Side-chain replacements in a minibinder against a UPF0102 protein

This site on the UPF0102 protein ENN72_02145, from a Bacillota bacterium, mixes oily and charged chemistry. Aliphatic and aromatic side chains from a helix and nearby strands lie among lysines and acidic residues. A binder has to cover the nonpolar surface without stranding the charges, which give up water only at a cost. All structures here, and whether each change helps or harms binding, come from computation and have not been checked by experiment.

Target sequence: MSSNREIGAHAENKAAEYLKQKGYHILEQNFRTPLGEIDIIAKNKRDIVFCEVKYRKGVKAPSLEMINKDKQKKIIKAAYAYIKKNEHKWKKPYDFRFDALGLSDREVIHIEGAFYEC

Starting minibinder, 65 residues: QTIERNPGGRFSFRDFDAISRLLDAIYSVIDSKEEKNEGLTDEDIEYIEKKEEELDQALEELEKQ

Predicted complex (target, then binder):
């Protein structure tokens, strides 16, 4: 019963540790709204970053070439809810970025700005 | 895919007022009904669906830039 939840939590914790090693501060994990959810929310000095985490057991990380459009819409809706909930706490404006993290037992692939490219 | 060619990949709701207004409109209906402990009416659903179609169009326009 708990095996899939334990595997998912392990992957997200590994992703969060990767982001911490890269200099990000973790703001939230598993942020959920009625319209969508975000696996990890983190920040650096300029950006608040909304990360989608994908895990595949084994040696090779999963492909991150596309997060489908329906998922992208759910993520931006949840990101908006997060921003409205928290913006009163911020002392300066942030820019926002949507990232993807793919993990396996051996690899981490991090795509900055995985969608909404300018 | 353009990941390596577009390192900016940044998005600002302030710079994209249309998207923010559409999301405000959708969440306003949902939050109002939740606060009143009411379900969505057929009129609410039609309104939200129309705003989601407008949101889809706004997001597609963003990706073309």
């Amino acid at each position: 019963m708990s095996s899939n939840r334990e595997i998912g939590a392990h992957a997200e914790n590994k992703a969060a540790e990767y982001l911490k090693q890269k200099g990000y501060h973790i703001l939230e994990q598993n942020f959920r709204t009625p319209l969508g959810e975000i696996d990890i929310i983190a920040k650096n000095k300029r950006d608040i970053v909304f990360c989608e985490v994908k895990y595949r057991k084994g040696v090779k990380a999963p492909s991150l070439e596309m997060i489908n459009k329906d998922k992208q819409k759910k993520i931006i809706k949840a990101a908006y809810a997060y921003i409205k909930k928290n913006e009163h706490k911020w002392k300066k404006p942030y820019d926002f970025r949507f990232d993807a993290l793919g993990l396996s037992d051996r690899e981490v692939i991090h795509i900055e700005g995985a969608f909404y490219e300018c | 895919q353009t990941i390596e060619r577009n390192p900016g990949g940044r998005f600002s709701f302030r710079d994209f007022d249309a998207i923010s207004r559409l999301l405000d409109a959708i969440y306003s209906v949902i939050d109002s009904k939740e606060e009143k402990n009411e379900g969505l009416t057929d009129e609410d659903i039609e309104y939200i669906e129309k705003k989601e179609e407008e949101l889809d169009q706004a997001l597609e326009e963003l990706e073309k830039q």

The binder begins with an extended segment and loop, followed by two helices. Each mutant is built on the running best, initially the starting design, and compared with it. Replaced residues always belong to the binder.

Mutant 1. L23S changes a first-helix leucine that rests against target K77 and Y80. The modelled interface deteriorates, and no reliable pose emerges. Serine is small and polar, so it probably leaves uncovered the ring and lysine stem that leucine shielded.

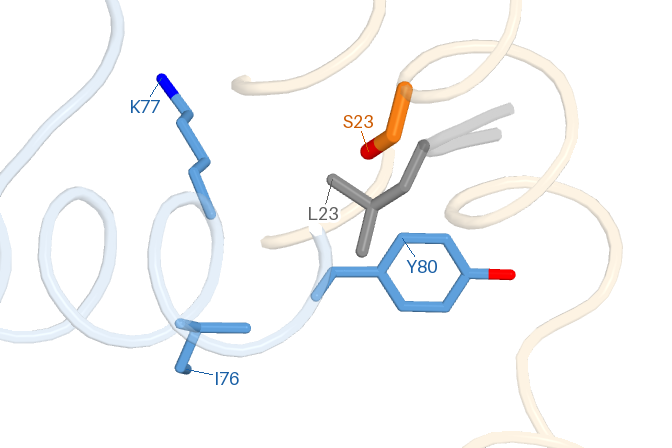
L23S beside target I76, K77 and Y80, with the old side chain gray, the new one orange and target residues blue. The close-ups each come from a single predicted structure, whose polar contacts are dashed; some don't hold up in repeat predictions, and the text doesn't count them.

Mutant 2. F11V, L23P and L59F come together. Loop residue F11 touches target I76 and F98 and hydrogen-bonds to F96 backbone to backbone; L23 meets target K77 and Y80; L59, in the second helix, meets target I76 and Y116. The combination is predicted to be severely damaging, with no dependable pose. Proline within a helix is a natural suspect, though the other replacements may contribute.

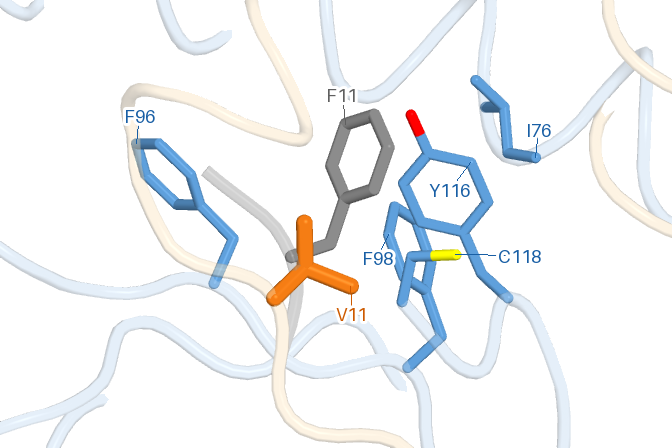
F11V with target I76, F96, F98, Y116 and C118.

Mutant 3. L23W is joined by Y27S and E52Q. L23 lies on target K77 and Y80, Y27 covers target L35, Y80 and A81 and bonds to the K77 backbone, and E52 pairs with the K77 charge. The modelled interface deteriorates sharply, and the binder cannot be placed with confidence. Added bulk, a lost ring and a lost charge are all possible causes.

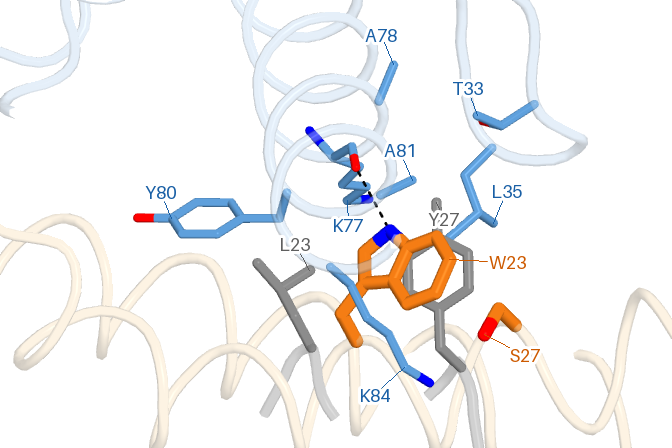
L23W and Y27S near target L35, K77, Y80, A81 and K84.

Mutant 4. L59I exchanges the leucine against target I76 and Y116 for its isomer. The modelled interface improves greatly, and this becomes the running best. I59 keeps both partners, adds target K77 and Y80, and makes a hydrogen bond to Y116 involving backbone. Far away, binder Q1 and I3 gain backbone bonds to target V108, while binder E63 loses its salt bridge to target K69. Branching nearer the backbone may seat the helix differently, with effects across the interface.

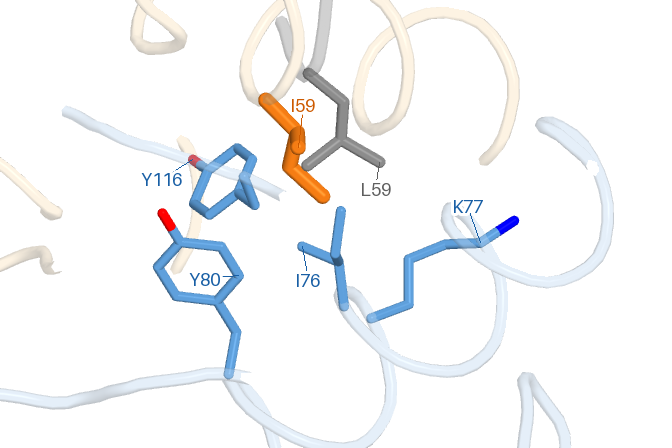
L59I with target I76, K77, Y80 and Y116, the old binder laid onto the new pose.

Mutant 5. F11L removes a ring that now touches target Y80, I83, F96, F98, Y116 and C118. It is predicted to be tolerated, without displacing the running best. Leucine keeps Y80, I83, F98 and the backbone bond to F96, although the binder's tip lets go of target V108. An aromatic ring appears unnecessary here.

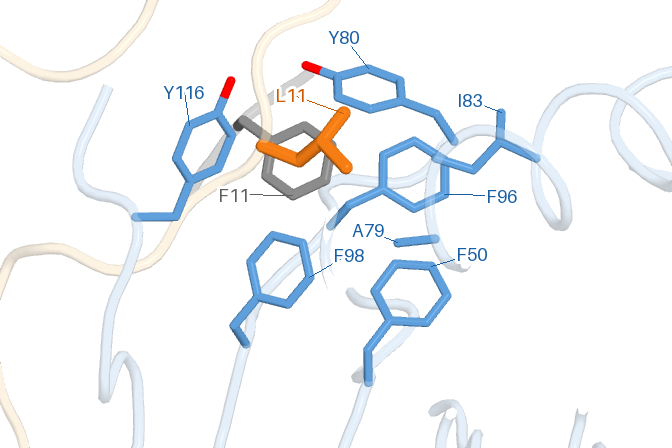
F11L among target Y80, I83, F96, F98 and Y116.

Mutant 6. E4A, F11W and F13Y alter the binder's strand and loop. E4 forms a salt bridge with target K22, F11 sits among the target's aromatics, and F13 touches target I83, E87 and F96. The prediction is a heavily damaged interface. The pose shifts, A4 has no lasting partner, and W11 retains F96 and F98 and reaches I76 but leaves Y80. Y13 gains a hydrogen bond to E87. Crowding by tryptophan or the missing salt bridge might outweigh that gain.

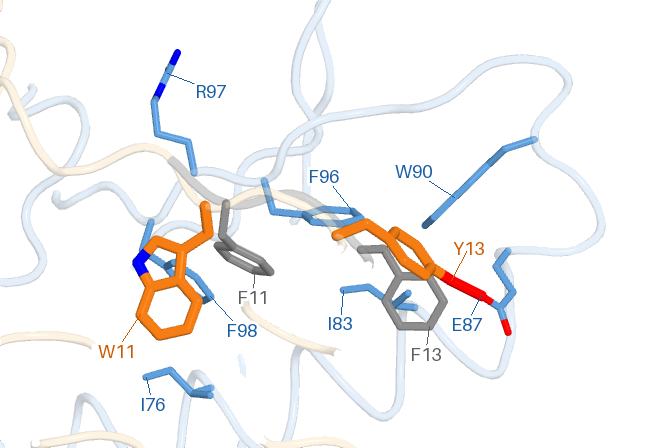
F11W and F13Y with target I76, I83, E87, F96 and F98.

Mutant 7. R10H replaces a loop arginine that pairs with target D47 but also lies close to the positive target residues R46 and R97. The modelled interface is essentially unchanged, and the running best stays. Histidine makes no persistent contact, so arginine's attraction and repulsion may roughly cancel.

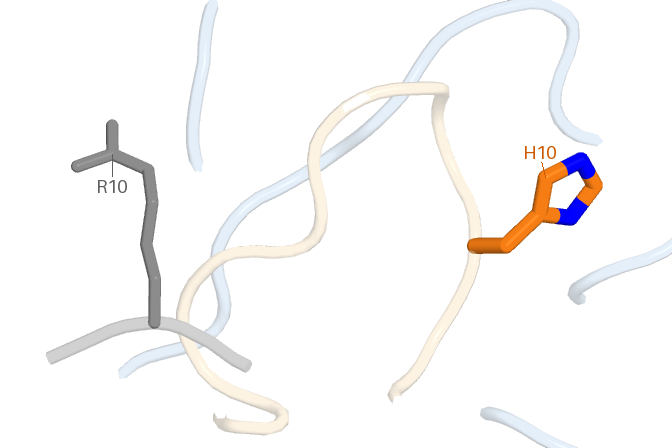
R10H, with the old binder laid onto the new pose and no target residue near enough to draw.

Mutant 8. I59M puts an unbranched chain where isoleucine meets target I76, K77, Y80 and Y116. The modelled interface deteriorates badly. In a shifted pose, methionine touches only K73 and I76, and binder I3 and R5 lose backbone bonds to the target strand. Being hydrophobic seems insufficient here without the matching shape.

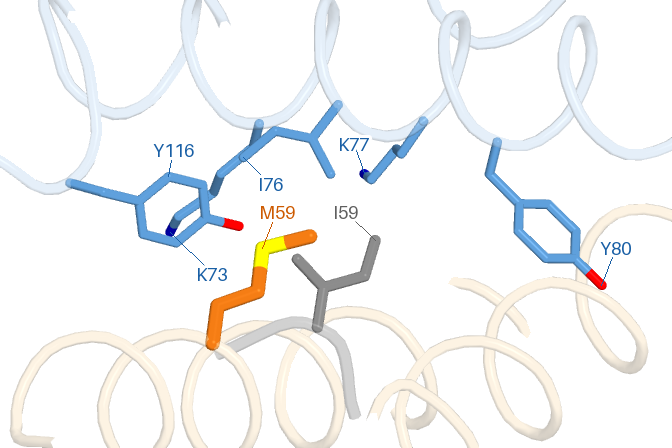
I59M with target K73, I76, K77, Y80 and Y116.

Mutant 9. E52Y replaces a second-helix glutamate that lies against target L35 and forms a salt bridge with K77. This is predicted to be strongly damaging. Tyrosine keeps L35 and bonds to the target P34 backbone, but the salt bridge goes, and binder I26 and Y27 lose contact with target L35 and A81, respectively. The bulky ring may disturb how the neighbouring helix lies.

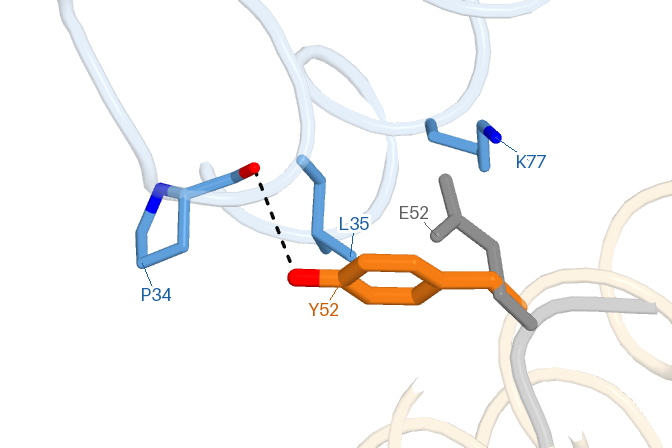
E52Y beside target P34, L35 and K77.

Mutant 10. I59V shortens by one carbon the side chain touching target I76, K77, Y80 and Y116. A steep deterioration follows in the model, leaving no trustworthy pose. Valine branches as isoleucine does, so this position probably needs the reach as well.

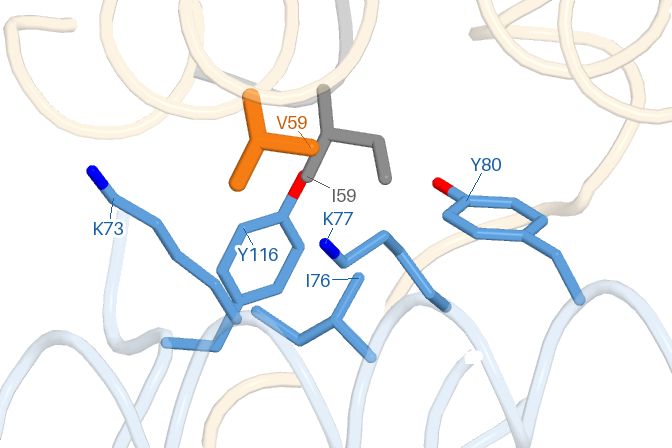
I59V with target K73, I76, K77, Y80 and Y116.

Mutant 11. F11L returns with L23I and L55M. F11 occupies the aromatic cluster, L23 now touches target Y80 and K84, and L55 touches target K77. The set is predicted to be tolerated, and is not carried forward. I23 adds target A81 and M55 adds L35, but the pose moves, L11 meets only Y80, F96 and C118, and the binder's tip leaves V108. Gains and losses may balance.

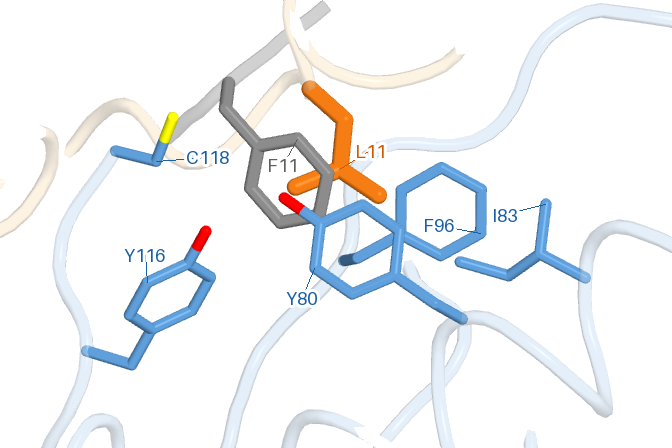
F11L with target Y80, I83, F96, Y116 and C118, the old binder laid onto the new pose.

Mutant 12. F16Y accompanies L23I and L55M. F16, in the first helix, rests on target Y80, L23 on Y80 and K84, and L55 on K77. The combination is predicted to be advantageous, and all three enter the running best. Y16 extends to target K84 and hydrogen-bonds to E87, I23 and M55 again add A81 and L35, and binder T2 takes up backbone pairing with target V108 and H110. Comparison with mutant 11 points toward the new hydroxyl, but position 11 also differs and F16Y is not tested alone.

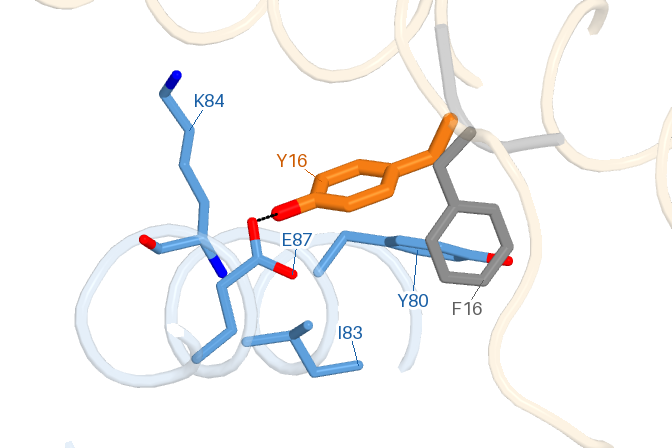
F16Y with target Y80, I83, K84 and E87.

Mutant 13. E4L, I59K and E63H are combined. E4 pairs through its backbone with target H110 and E112, I59 contacts target I76, K77 and Y80, and E63 only grazes target E117. The modelled interface deteriorates markedly. L4 keeps the pairing and adds target L64 and I111, and H63 bonds to E117. However, K59 abandons isoleucine's partners for target C118, and binder Y16 loses K84 and E87. A charge at the nonpolar position 59 is a plausible cause, though not an isolated one.

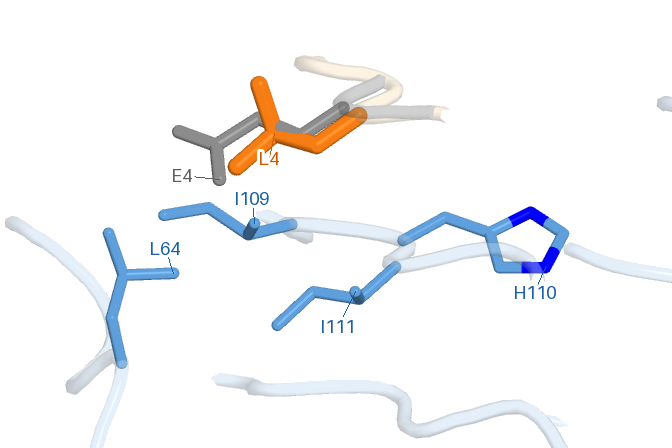
E4L near target L64, I109, H110 and I111.

Mutant 14. R10Y, S12H and I23A remove, in turn, a salt bridge to target D47, a serine bonded to target D95, and an isoleucine on target Y80, A81 and K84. Together they are predicted to be very damaging, and no convincing pose is found. Shrinking position 23 recalls mutant 1, but the larger loop residues could also be responsible.

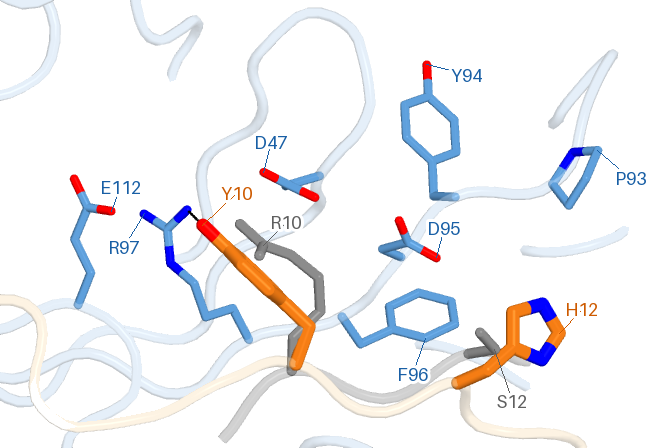
R10Y and S12H near target D47, D95, F96 and R97.

Mutant 15. F11L is now combined with F13M and E52K. F11 touches target F96 and F98, F13 touches I83, E87 and F96, and E52 by this stage touches only L35. The modelled interface improves, and all three replacements pass into the running best. L11 adds target Y80, M13 keeps I83 and F96, and K52 stays on L35 while bonding to the P34 backbone. Binder G9 and R10 gain backbone bonds to target F98 and Y116. Slimmer side chains may let the loop settle closer, though credit cannot be divided. Tyrosine made the same P34 bond in mutant 9, so that bond alone is no guarantee.

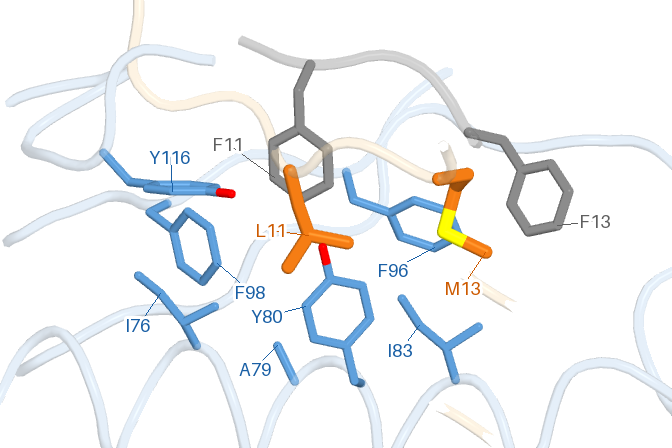
F11L and F13M among target Y80, I83, F96, F98 and Y116, the old binder laid onto the new pose.

Mutant 16. Q1D and T2I change the binder's tip, and S20W its first helix. Q1 lies on target Y18 and V108, T2 pairs with the V108 and H110 backbone, and S20 hydrogen-bonds to target K84. The model shows a large deterioration. D1 hardly reaches its partners, I2 keeps only V108, and W20 spreads over Y80, I83 and K84 without serine's bond. The loop also loses the backbone bonds it just gained, suggesting that extra packing does not repay lost hydrogen bonds.

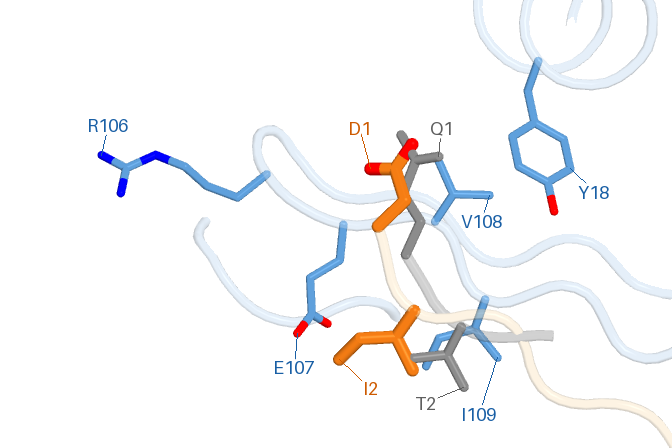
Q1D and T2I near target Y18, E107, V108 and I109.

Mutant 17. S20Q lengthens the polar side chain bonded to target K84. It is predicted to be highly damaging. Glutamine touches K84 without bonding to it, while binder Y16 loses K84 and binder R5 loses target E112. As tryptophan also hints, this spot may have room only for a short side chain.

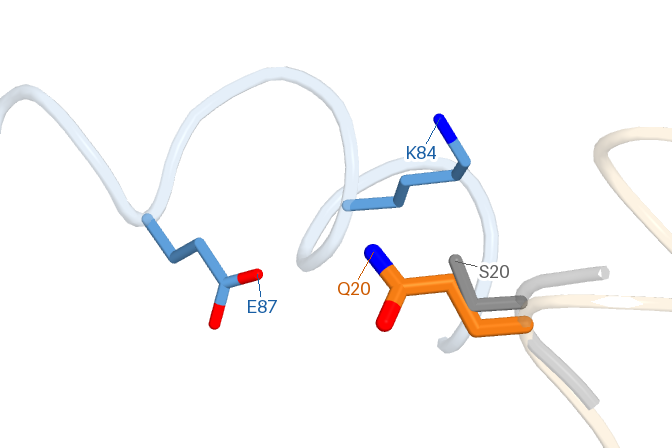
S20Q beside target K84 and E87.

Mutant 18. N6H, I23F and E63K come together. N6 pairs with the target E112 backbone and touches G113, I23 lies on target Y80 and K84, and E63 on target Y116. The modelled interface deteriorates substantially. H6 and K63 preserve those contacts, and F23 adds L35, K77 and A81. Yet binder R10, K52 and D56 lose interactions with target Y116, P34 and K77, respectively. The ring might wedge the surfaces apart, but it is not tested alone.

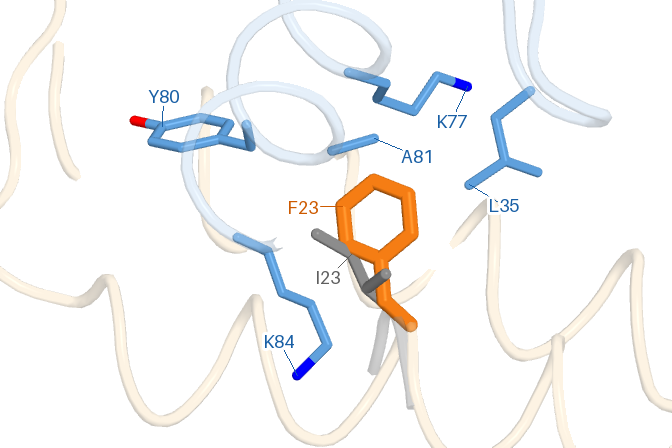
I23F among target L35, K77, Y80, A81 and K84.

Mutant 19. S12N, I30E and E63Q are made at once. S12 hydrogen-bonds with target Y80 and touches C118, I30 rests on target P34, and E63 on target Y116. The predicted damage is severe. The new residues keep these contacts except C118, while binder R10 and I59 both lose Y116 and binder D56 loses K77. The modest local changes do not readily explain so large an effect.

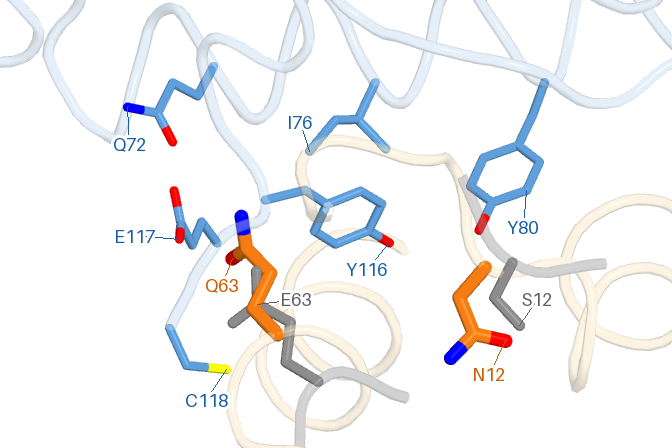
S12N and E63Q near target Y80, Y116, E117 and C118.

The best design overall is mutant 15, which carries F11L, F13M, F16Y, L23I, E52K, L55M and L59I. Its modelled interface is confidently placed and greatly improved over the start.

Final sequence: QTIERNPGGRLSMRDYDAISRLIDAIYSVIDSKEEKNEGLTDEDIEYIEKKKEEMDQAIEELEKQ

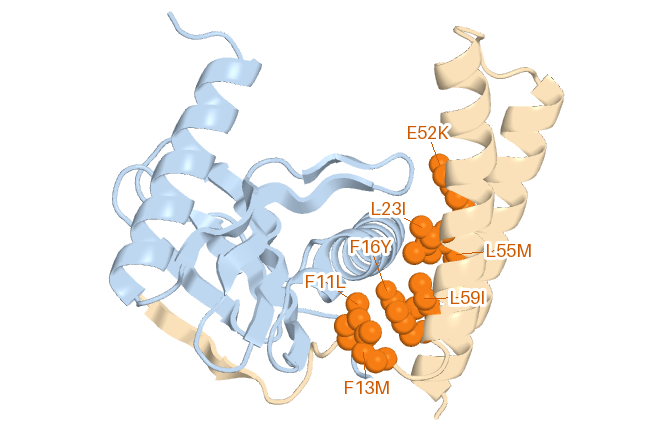
The final complex, with the target pale blue, the binder pale orange and side chains that differ from the start as orange spheres.

For this target, the predictions favor closely fitted nonpolar side chains around target Y80. The clearest preference is isoleucine at binder position 59, against target I76, Y80 and Y116; leucine, methionine and valine all do worse. Position 23 suits leucine or isoleucine, and position 11 accepts leucine or phenylalanine against target F96 and F98. Methionines at 13 and 55 cover target I83 and L35 in the best design, although neither is tested alone.

Around that core, the favored design has tyrosine at 16 reaching target E87, a short serine at 20 bonded to target K84, and lysine at 52 beside target P34. Its strand and loop make backbone bonds with target V108, H110, E112, F96, F98 and Y116. The predictions argue against enlarging position 20, shrinking position 23, placing tyrosine at 52, or accepting extra side-chain contact at the cost of that backbone pairing.